# Covering strand and helix on a cupin domain

The site on this cupin domain-containing protein poses a mixed chemical problem. Its strands offer backbone groups that need precisely placed hydrogen-bond partners, while nonpolar side chains on its strands and helices need cover from water. A 77-residue minibinder, built from three helices and an N-terminal loop, has to supply both.

Target sequence: MANAQNLPVLRLVDMSAEKGNLKPNALYAPHWSSNGHSILYVISGDAQVQVVDNNGQTVLDQTVNQGDMFVIPQHYASTARAGRNGFEYVSIKTTSQPMQHPLVGQNSVLRAMPLQV

Starting binder sequence: DVYLFRGLTTLKEIRKGLAEFFQEIAKESSSDEKEFEEVLDLAVKIIEEFPKNKGSDSKLVREFAKVINNYMESASQ

The predicted pose of the binder on its target:
């Protein structure tokens, strides 16, 4: 019997793709995925991207530019602020029905973050 | 633990980044390199072609799923 646990490539059948576009200076509010990993490729523009692990440790805090590719693991929090030229990307996700959640439960946390939502 | 790949300006470089990503999430992946290569080819095609569409391209995603299903069926034989 083949399933995702004994044939890990089966997880690739349950995938999706998105094209994202942030207008100049726009913020993508802090969020996380409950059900999949994401890899993103920057097709134009730039953004300051932060990715934070389950322990609150920043694992990526960089400006990404056209031609860069970056990973957001499942459950990690991430945010982006587009530069003055906007930020376009393609993402491939390891789920066919991506579920993204805002960093919620504490509105004060969002207001206390250095990067405004 | 590599979260960022800089300056992937060729399809070969993009393909390498995707291969590293897929290999990391599927550490028990099939030994059939030809069919793994077909999955990578379609993922690269998504990155190359998807930005040229103005809306969602569910047909390309369905083609991707079909290629993966064929790969899985071949790997289990």
């Amino acid at each position: 019997m083949a399933n995702a646990q004994n044939l890990p490539v089966l997880r690739l059948v349950d995938m999706s793709a998105e094209k994202g576009n942030l207008k100049p200076n726009a913020l993508y509010a802090p969020h996380w995925s409950s059900n999949g990993h994401s890899i993103l490729y920057v097709i134009s523009g730039d953004a300051q991207v932060q990715v934070v692990d389950n322990n609150g440790q920043t694992v990526l805090d960089q400006t990404v530019n056209q031609g860069d590719m970056f990973v957001i693991p499942q459950h990690y929090a991430s945010t982006a602020r587009a530069g003055r030229n906007g930020f376009e990307y393609v993402s491939i996700k390891t789920t066919s029905q991506p579920m993204q959640h805002p960093l919620v439960g504490q509105n004060s946390v969002l207001r206390a973050m250095p990067l405004q939502v | 633990d590599v979260y960022l790949f800089r300056g992937l300006t060729t399809l070969k470089e993009i393909r390498k980044g995707l291969a590293e990503f897929f290999q990391e999430i599927a550490k028990e992946s099939s030994s059939d390199e030809k069919e793994f290569e077909e999955v990578l080819d379609l993922a690269v095609k998504i990155i190359e072609e998807f930005p040229k569409n103005k809306g969602s391209d569910s047909k390309l995603v369905r083609e991707f799923a079909k290629v993966i299903n064929n790969y899985m069926e071949s790997a289990s034989q």

All structures and binding outcomes here are computed predictions, with no assay behind them.

At the start, the binder's Y3, F5 and L8 form backbone hydrogen bonds with target V71, M69 and G67, respectively, and its R6 makes a salt bridge with target D68. The binder's helices make mostly nonpolar contacts. Each design is made from, and compared with, the best sequence so far, called the working design. Replacements always refer to the binder.

## Design 1: L18F/F22D/V61H

The L18F/F22D/V61H variant's engagement with the target likely fades. Originally, binder L18 rests against target I39 and M69, F22 against target L12 and M15, and V61 grazes target A17. The variant cannot be placed reliably. Charged aspartate in a nonpolar patch is a plausible cause, though the other replacements may contribute.

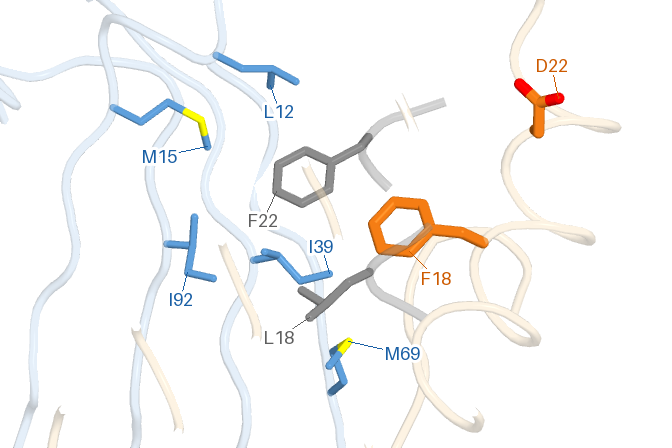
L18F and F22D laid onto the earlier pose, with old side chains gray, new ones orange, and target L12, M15, I39, M69 and I92 blue. Only one of the repeated predictions is pictured each time, with dashes for its possible hydrogen bonds; the text counts only contacts that most of the models share.

## Design 2: I25L

By the model's reckoning, I25L gives a weaker binder than the working design. In helix 1, I25 touches target H37 and T94, and its backbone hydrogen-bonds to target R11. Leucine merely moves a side-chain branch, yet no dependable arrangement emerges to explain the loss.

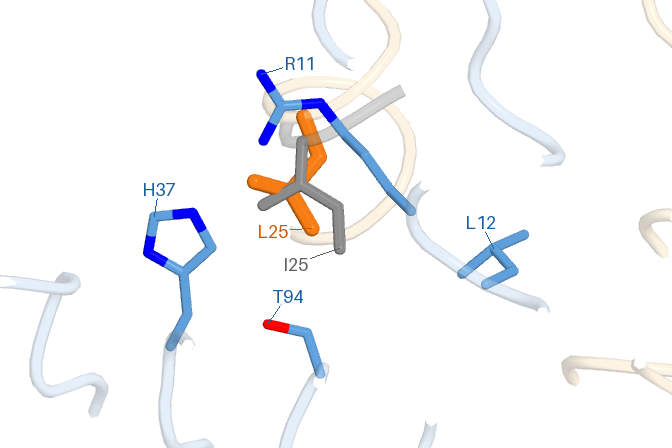
I25L beside target R11, L12, H37 and T94.

## Design 3: I14E

If I14E goes ahead, the working design is expected to remain the better binder. Helix 1's I14 lies against target Y41, whereas the variant's placement is uncertain. A carboxylate, which is costly to strip of water, probably makes a poor cover for that ring.

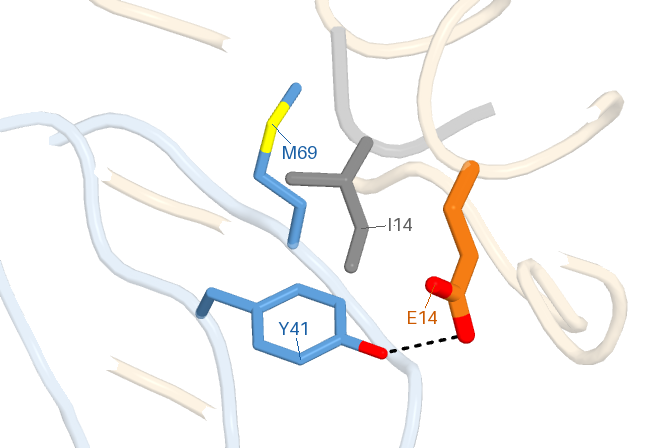
I14E beside target Y41 and M69.

## Design 4: E38K

The sequence containing E38K is predicted to bind more tightly. Neither side chain at this helix 2 position holds a lasting target contact. Elsewhere, binder Y71 leaves target V9 and binder M72 leaves target L10. The contacts do not explain the gain, although reversing a charge could alter longer-range electrostatics. E38K is carried forward.

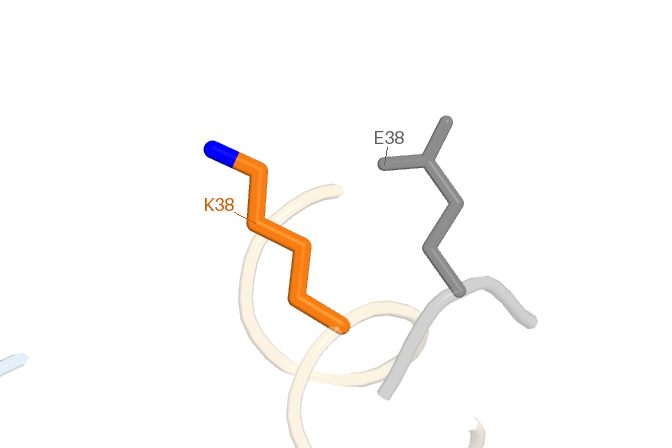
E38K, with no target residue near enough to draw.

## Design 5: A43N/P51T

A43N/P51T makes the binder hold the target better in the prediction. Both sit in helix 2. Where A43 only brushes target I92, the larger asparagine settles against it, and threonine keeps proline's contact with target I43. Binder L60 gains target K19, while binder Y3 loses target Y76. Fuller packing or a less constrained helix may help, but neither replacement is isolated. Both join the working design.

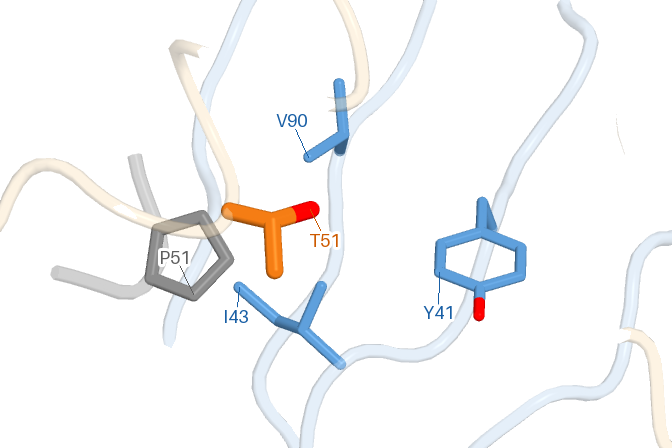
P51T beside target Y41, I43 and V90.

## Design 6: Y3W/M72F

With Y3W/M72F, engagement likely weakens. In the binder's loop, tryptophan preserves the backbone bond and packing with target V71 but gives up tyrosine's contacts with target V59 and P73. In helix 3, F72 keeps target L12 and adds target V13. A poorer fit in the loop may outweigh that addition.

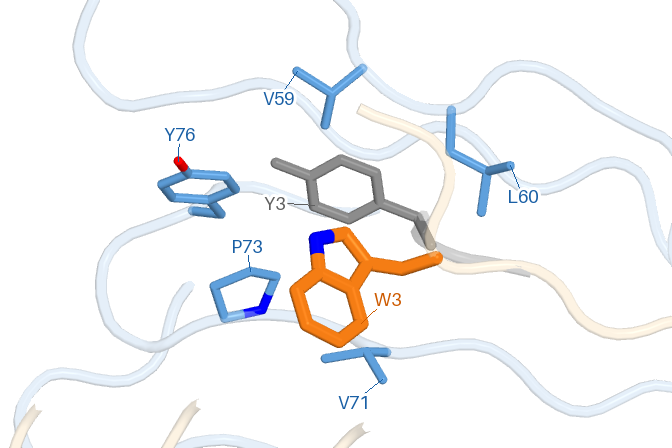
Y3W among target V59, L60, V71, P73 and Y76.

## Design 7: N43L/F50Y

The model rates N43L/F50Y about as good a binder as the working design, which stays unchanged. Leucine reaches target M15 as well as I92. In helix 2, Y50 covers target A17, E18, K19 and V90 as phenylalanine does, but loses a backbone hydrogen bond to target K19. Gains and losses here and elsewhere may cancel.

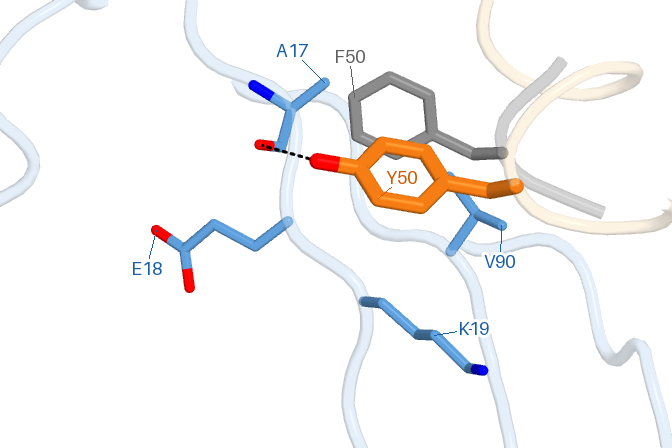
F50Y beside target A17, E18, K19 and V90.

## Design 8: F21Y/N43W

Against F21Y/N43W, the working design is expected to stay the stronger binder. Helix 1's F21 contacts target I39, M69, F70 and V71, of which tyrosine keeps only I39 and V71. Binder W43 spreads beyond target I92 to M15, I39 and T94. The hydroxyl may suit the nonpolar patch poorly, or tryptophan may crowd it.

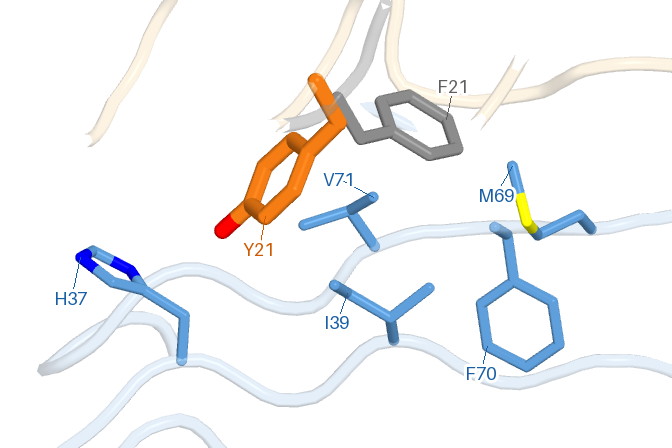
F21Y among target H37, I39, M69, F70 and V71.

## Design 9: N43Q

The N43Q sequence is predicted to bind more loosely. Glutamine carries the same amide one carbon farther out, retaining target I92 and adding M15. Among other shifts, binder I25 trades target H37 for V71. The added reach brings no predicted benefit, and the contacts offer no clear reason.

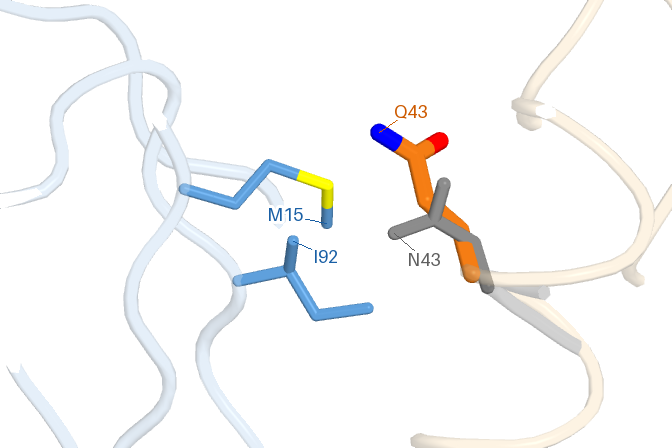
N43Q beside target M15 and I92.

## Design 10: G17A/V61I/F64Y

G17A/V61I/F64Y leaves modelled binding about the same. Helix 1's position 17 still only skims target M69. In helix 3, I61 retains target A2 and N6, and Y64 retains target A2, L7, L10, S16 and A17. These small additions keep the same partners, which fits the outcome. The working design stands.

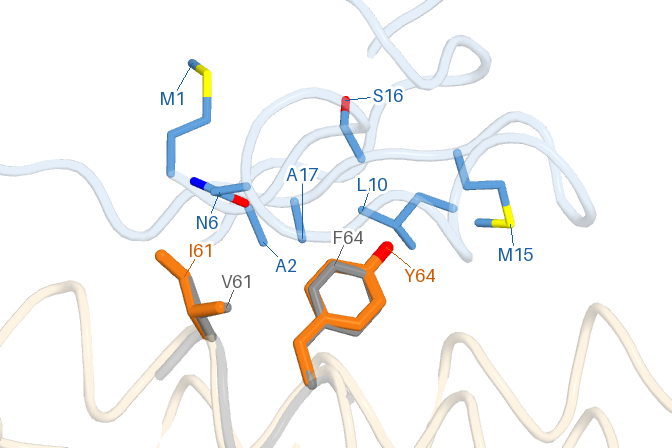
F64Y and V61I near target A2, N6, L10, S16 and A17.

## Design 11: I46S/I47S

The I46S/I47S variant's engagement likely falls sharply. In helix 2, I47 sits against target Y41 and I92, while I46 lightly touches target M15, A17 and I92. The variant has no trustworthy placement. Small, polar serines probably strip away nonpolar cover and may also destabilize the helix.

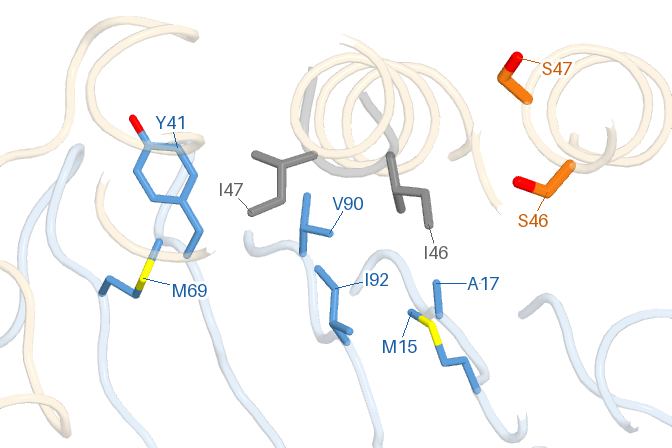
I47S and I46S laid onto the earlier pose, near target M15, A17, Y41 and I92.

## Design 12: N43V

By the model's estimate, N43V is a weaker binder than the working design. Valine keeps target I92 and adds M15, and binder Y3 regains target Y76, so lost contacts are no explanation. Valine's branching near the backbone suits helices poorly, but that would not account for glutamine's result.

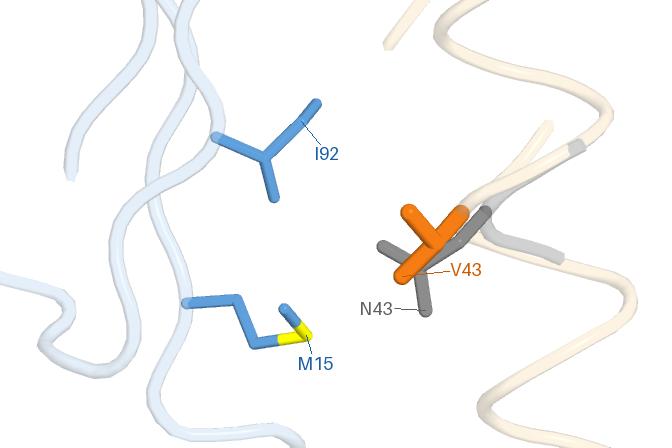
N43V beside target M15 and I92.

## Design 13: V61I/F64Y/N69D

With V61I/F64Y/N69D, the working design is expected to be outperformed as a binder. Binder positions 61 and 64 keep their partners, and Y3 regains target Y76. Position 69, also in helix 3, has no persistent target contact before or after. Comparison with design 10 points toward N69D, perhaps through its charge, but the absence of G17A could also matter. All three replacements are carried forward.

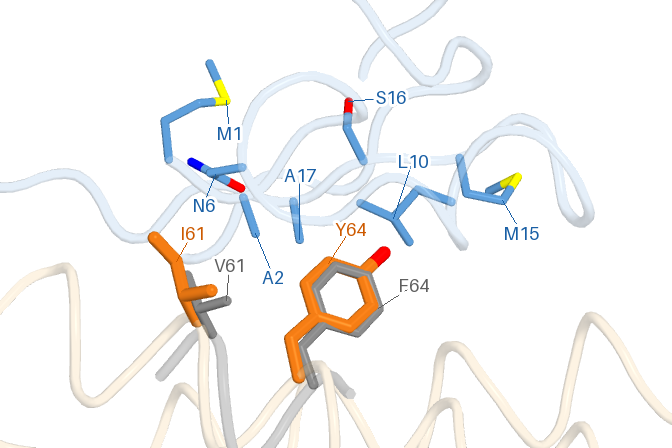
F64Y and V61I near target A2, N6, L10, S16 and A17.

## Design 14: N43H/T51I

The sequence containing N43H/T51I is predicted to bind far more loosely. Histidine adds target I39 to I92, and isoleucine adds target Y41 to I43. However, the binder shifts: its Y3 loses packing with target V71 and Y76, and its L4 leaves target D68. Extra bulk on helix 2 may compromise the loop's fit.

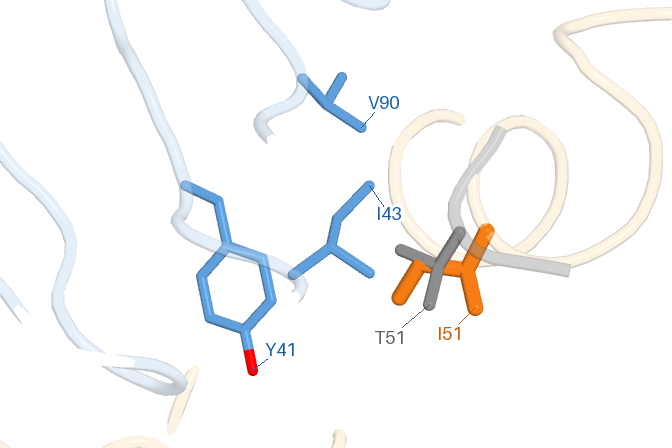
T51I beside target Y41, I43 and V90.

## Design 15: K12E

K12E makes essentially no difference to predicted binding and is not kept. Neither residue at this helix 1 position consistently meets the target, which may be why the charge reversal is tolerated.

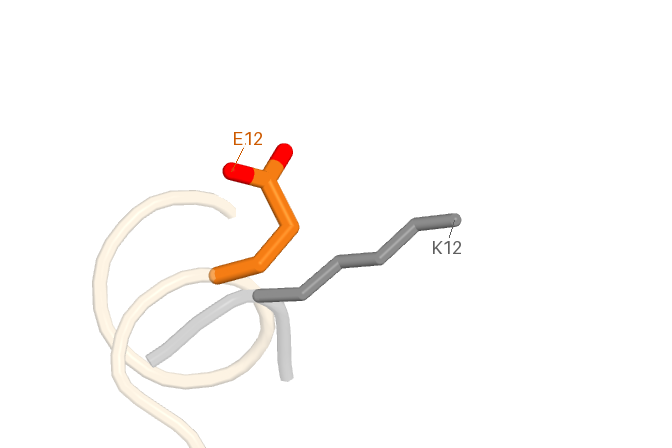
K12E, with no target residue near enough to draw.

## Design 16: K54G/K59E/V67A

With K54G/K59E/V67A, engagement likely declines. Binder loop position 54 grazes target K19 either way, and helix 3 positions 59 and 67 remain without stable target partners. Farther away, binder L4 and R6 lose packing against target D68, although binder F5 and F21 gain contacts. The effect may be indirect, through flexibility, charge or internal packing.

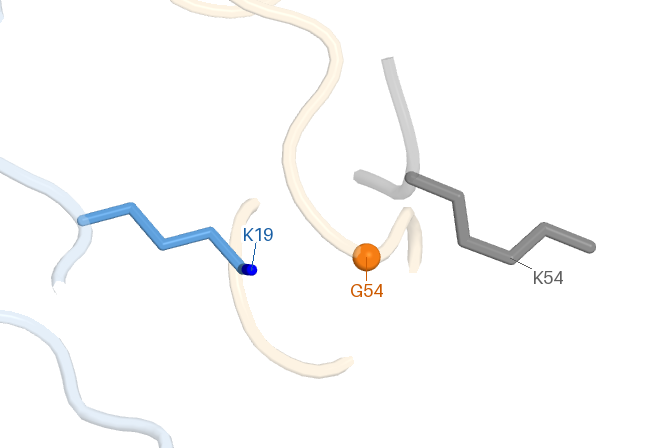
K54G beside target K19.

## Design 17: I25L/A65S

The model finds I25L/A65S roughly equal to the working design as a binder, and the pair is not kept. Leucine retains target H37 and adds I39 and V71. In helix 3, serine keeps alanine's contact with target L7, while binder Y64 loses its own. I25L alone fares worse in design 2, so its effect seems to depend on the surrounding sequence.

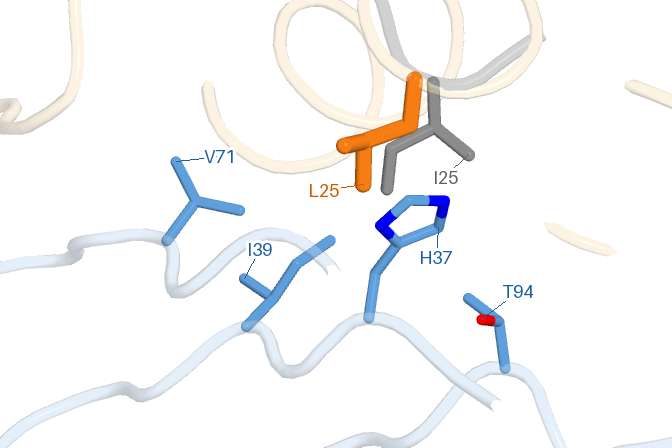
I25L among target H37, I39, V71 and T94.

## Design 18: L8H/I47L/Y64W

If L8H/I47L/Y64W goes ahead, the working design is expected to be by far the better binder. Binder L8 lies against target M69 and bonds through its backbone to target Y41 and G67. Binder I47 covers target Y41 and I92, and Y64 spans target A2, L7, L10, S16 and A17. The variant cannot be positioned reliably. Reshaping three contact regions at once is plausibly disruptive, but no single replacement can be blamed.

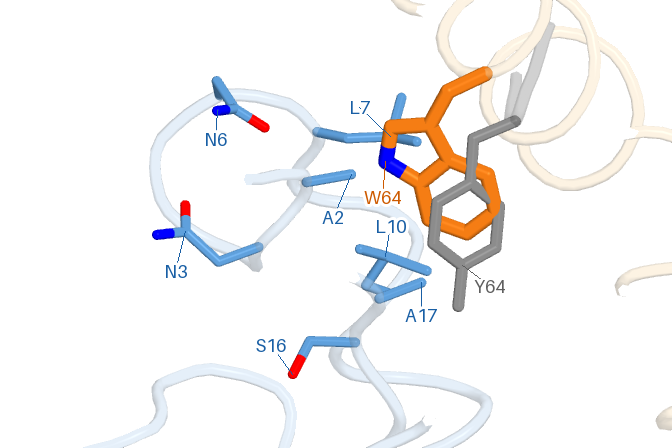
Y64W among target A2, L7, L10, S16 and A17.

## Design 19: Y3K/I25M/L42G

The Y3K/I25M/L42G sequence is computed to bind less tightly. Binder Y3 contacts target V59, V71, P73 and Y76, whereas lysine only brushes target M69, F70 and V71 and loses the backbone bond. Binder V2 gains a backbone bond to target V59, and M25 adds target I39 and T94 to H37, apparently without compensating. G42, like the leucine it replaces, has no regular target partner, but may loosen helix 2.

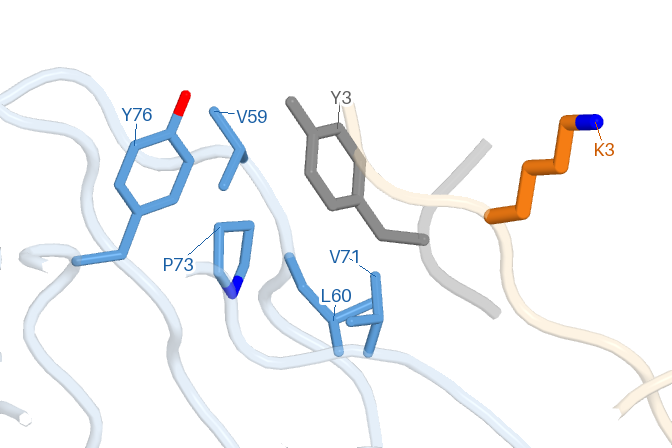
Y3K among target V59, L60, V71, P73 and Y76.

## What this target wants from a binder

The best overall is design 13, carrying E38K/A43N/P51T/V61I/F64Y/N69D. It is predicted to bind far better than the start, with moderate confidence in its interface.

Final binder sequence: DVYLFRGLTTLKEIRKGLAEFFQEIAKESSSDEKEFEKVLDLNVKIIEEFTKNKGSDSKLIREYAKVIDNYMESASQ

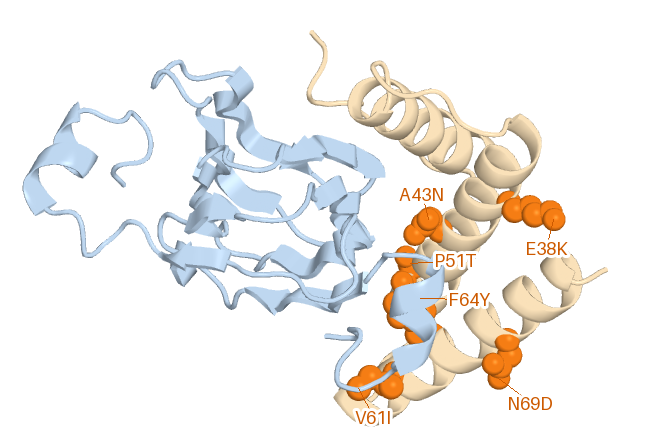
The final complex, with the target pale blue, the binder pale orange and side chains that differ from the start as orange spheres.

The predictions favor a binder loop whose backbone pairs with target G67, M69 and V71, supported by tyrosine at binder position 3, leucines at 4 and 8, and R6 opposite target D68. Over the target's strands, they favor nonpolar cover from binder I14, L18, F21, F22, I46 and I47. Binder positions 50 and 64 carry broad aromatic contacts, where phenylalanine and tyrosine both appear acceptable. The modest polar pair N43 and T51 suits helix 2, and binder K38 helps without a lasting contact.

The predictions argue against charged or small polar residues in the nonpolar patches. Variants with tryptophan at binder position 3, 43 or 64, or with added bulk at both 43 and 51, also fare worse, though all involve combined replacements. Extra contacts alone are a poor guide to predicted binding, especially when they come at the loop's expense.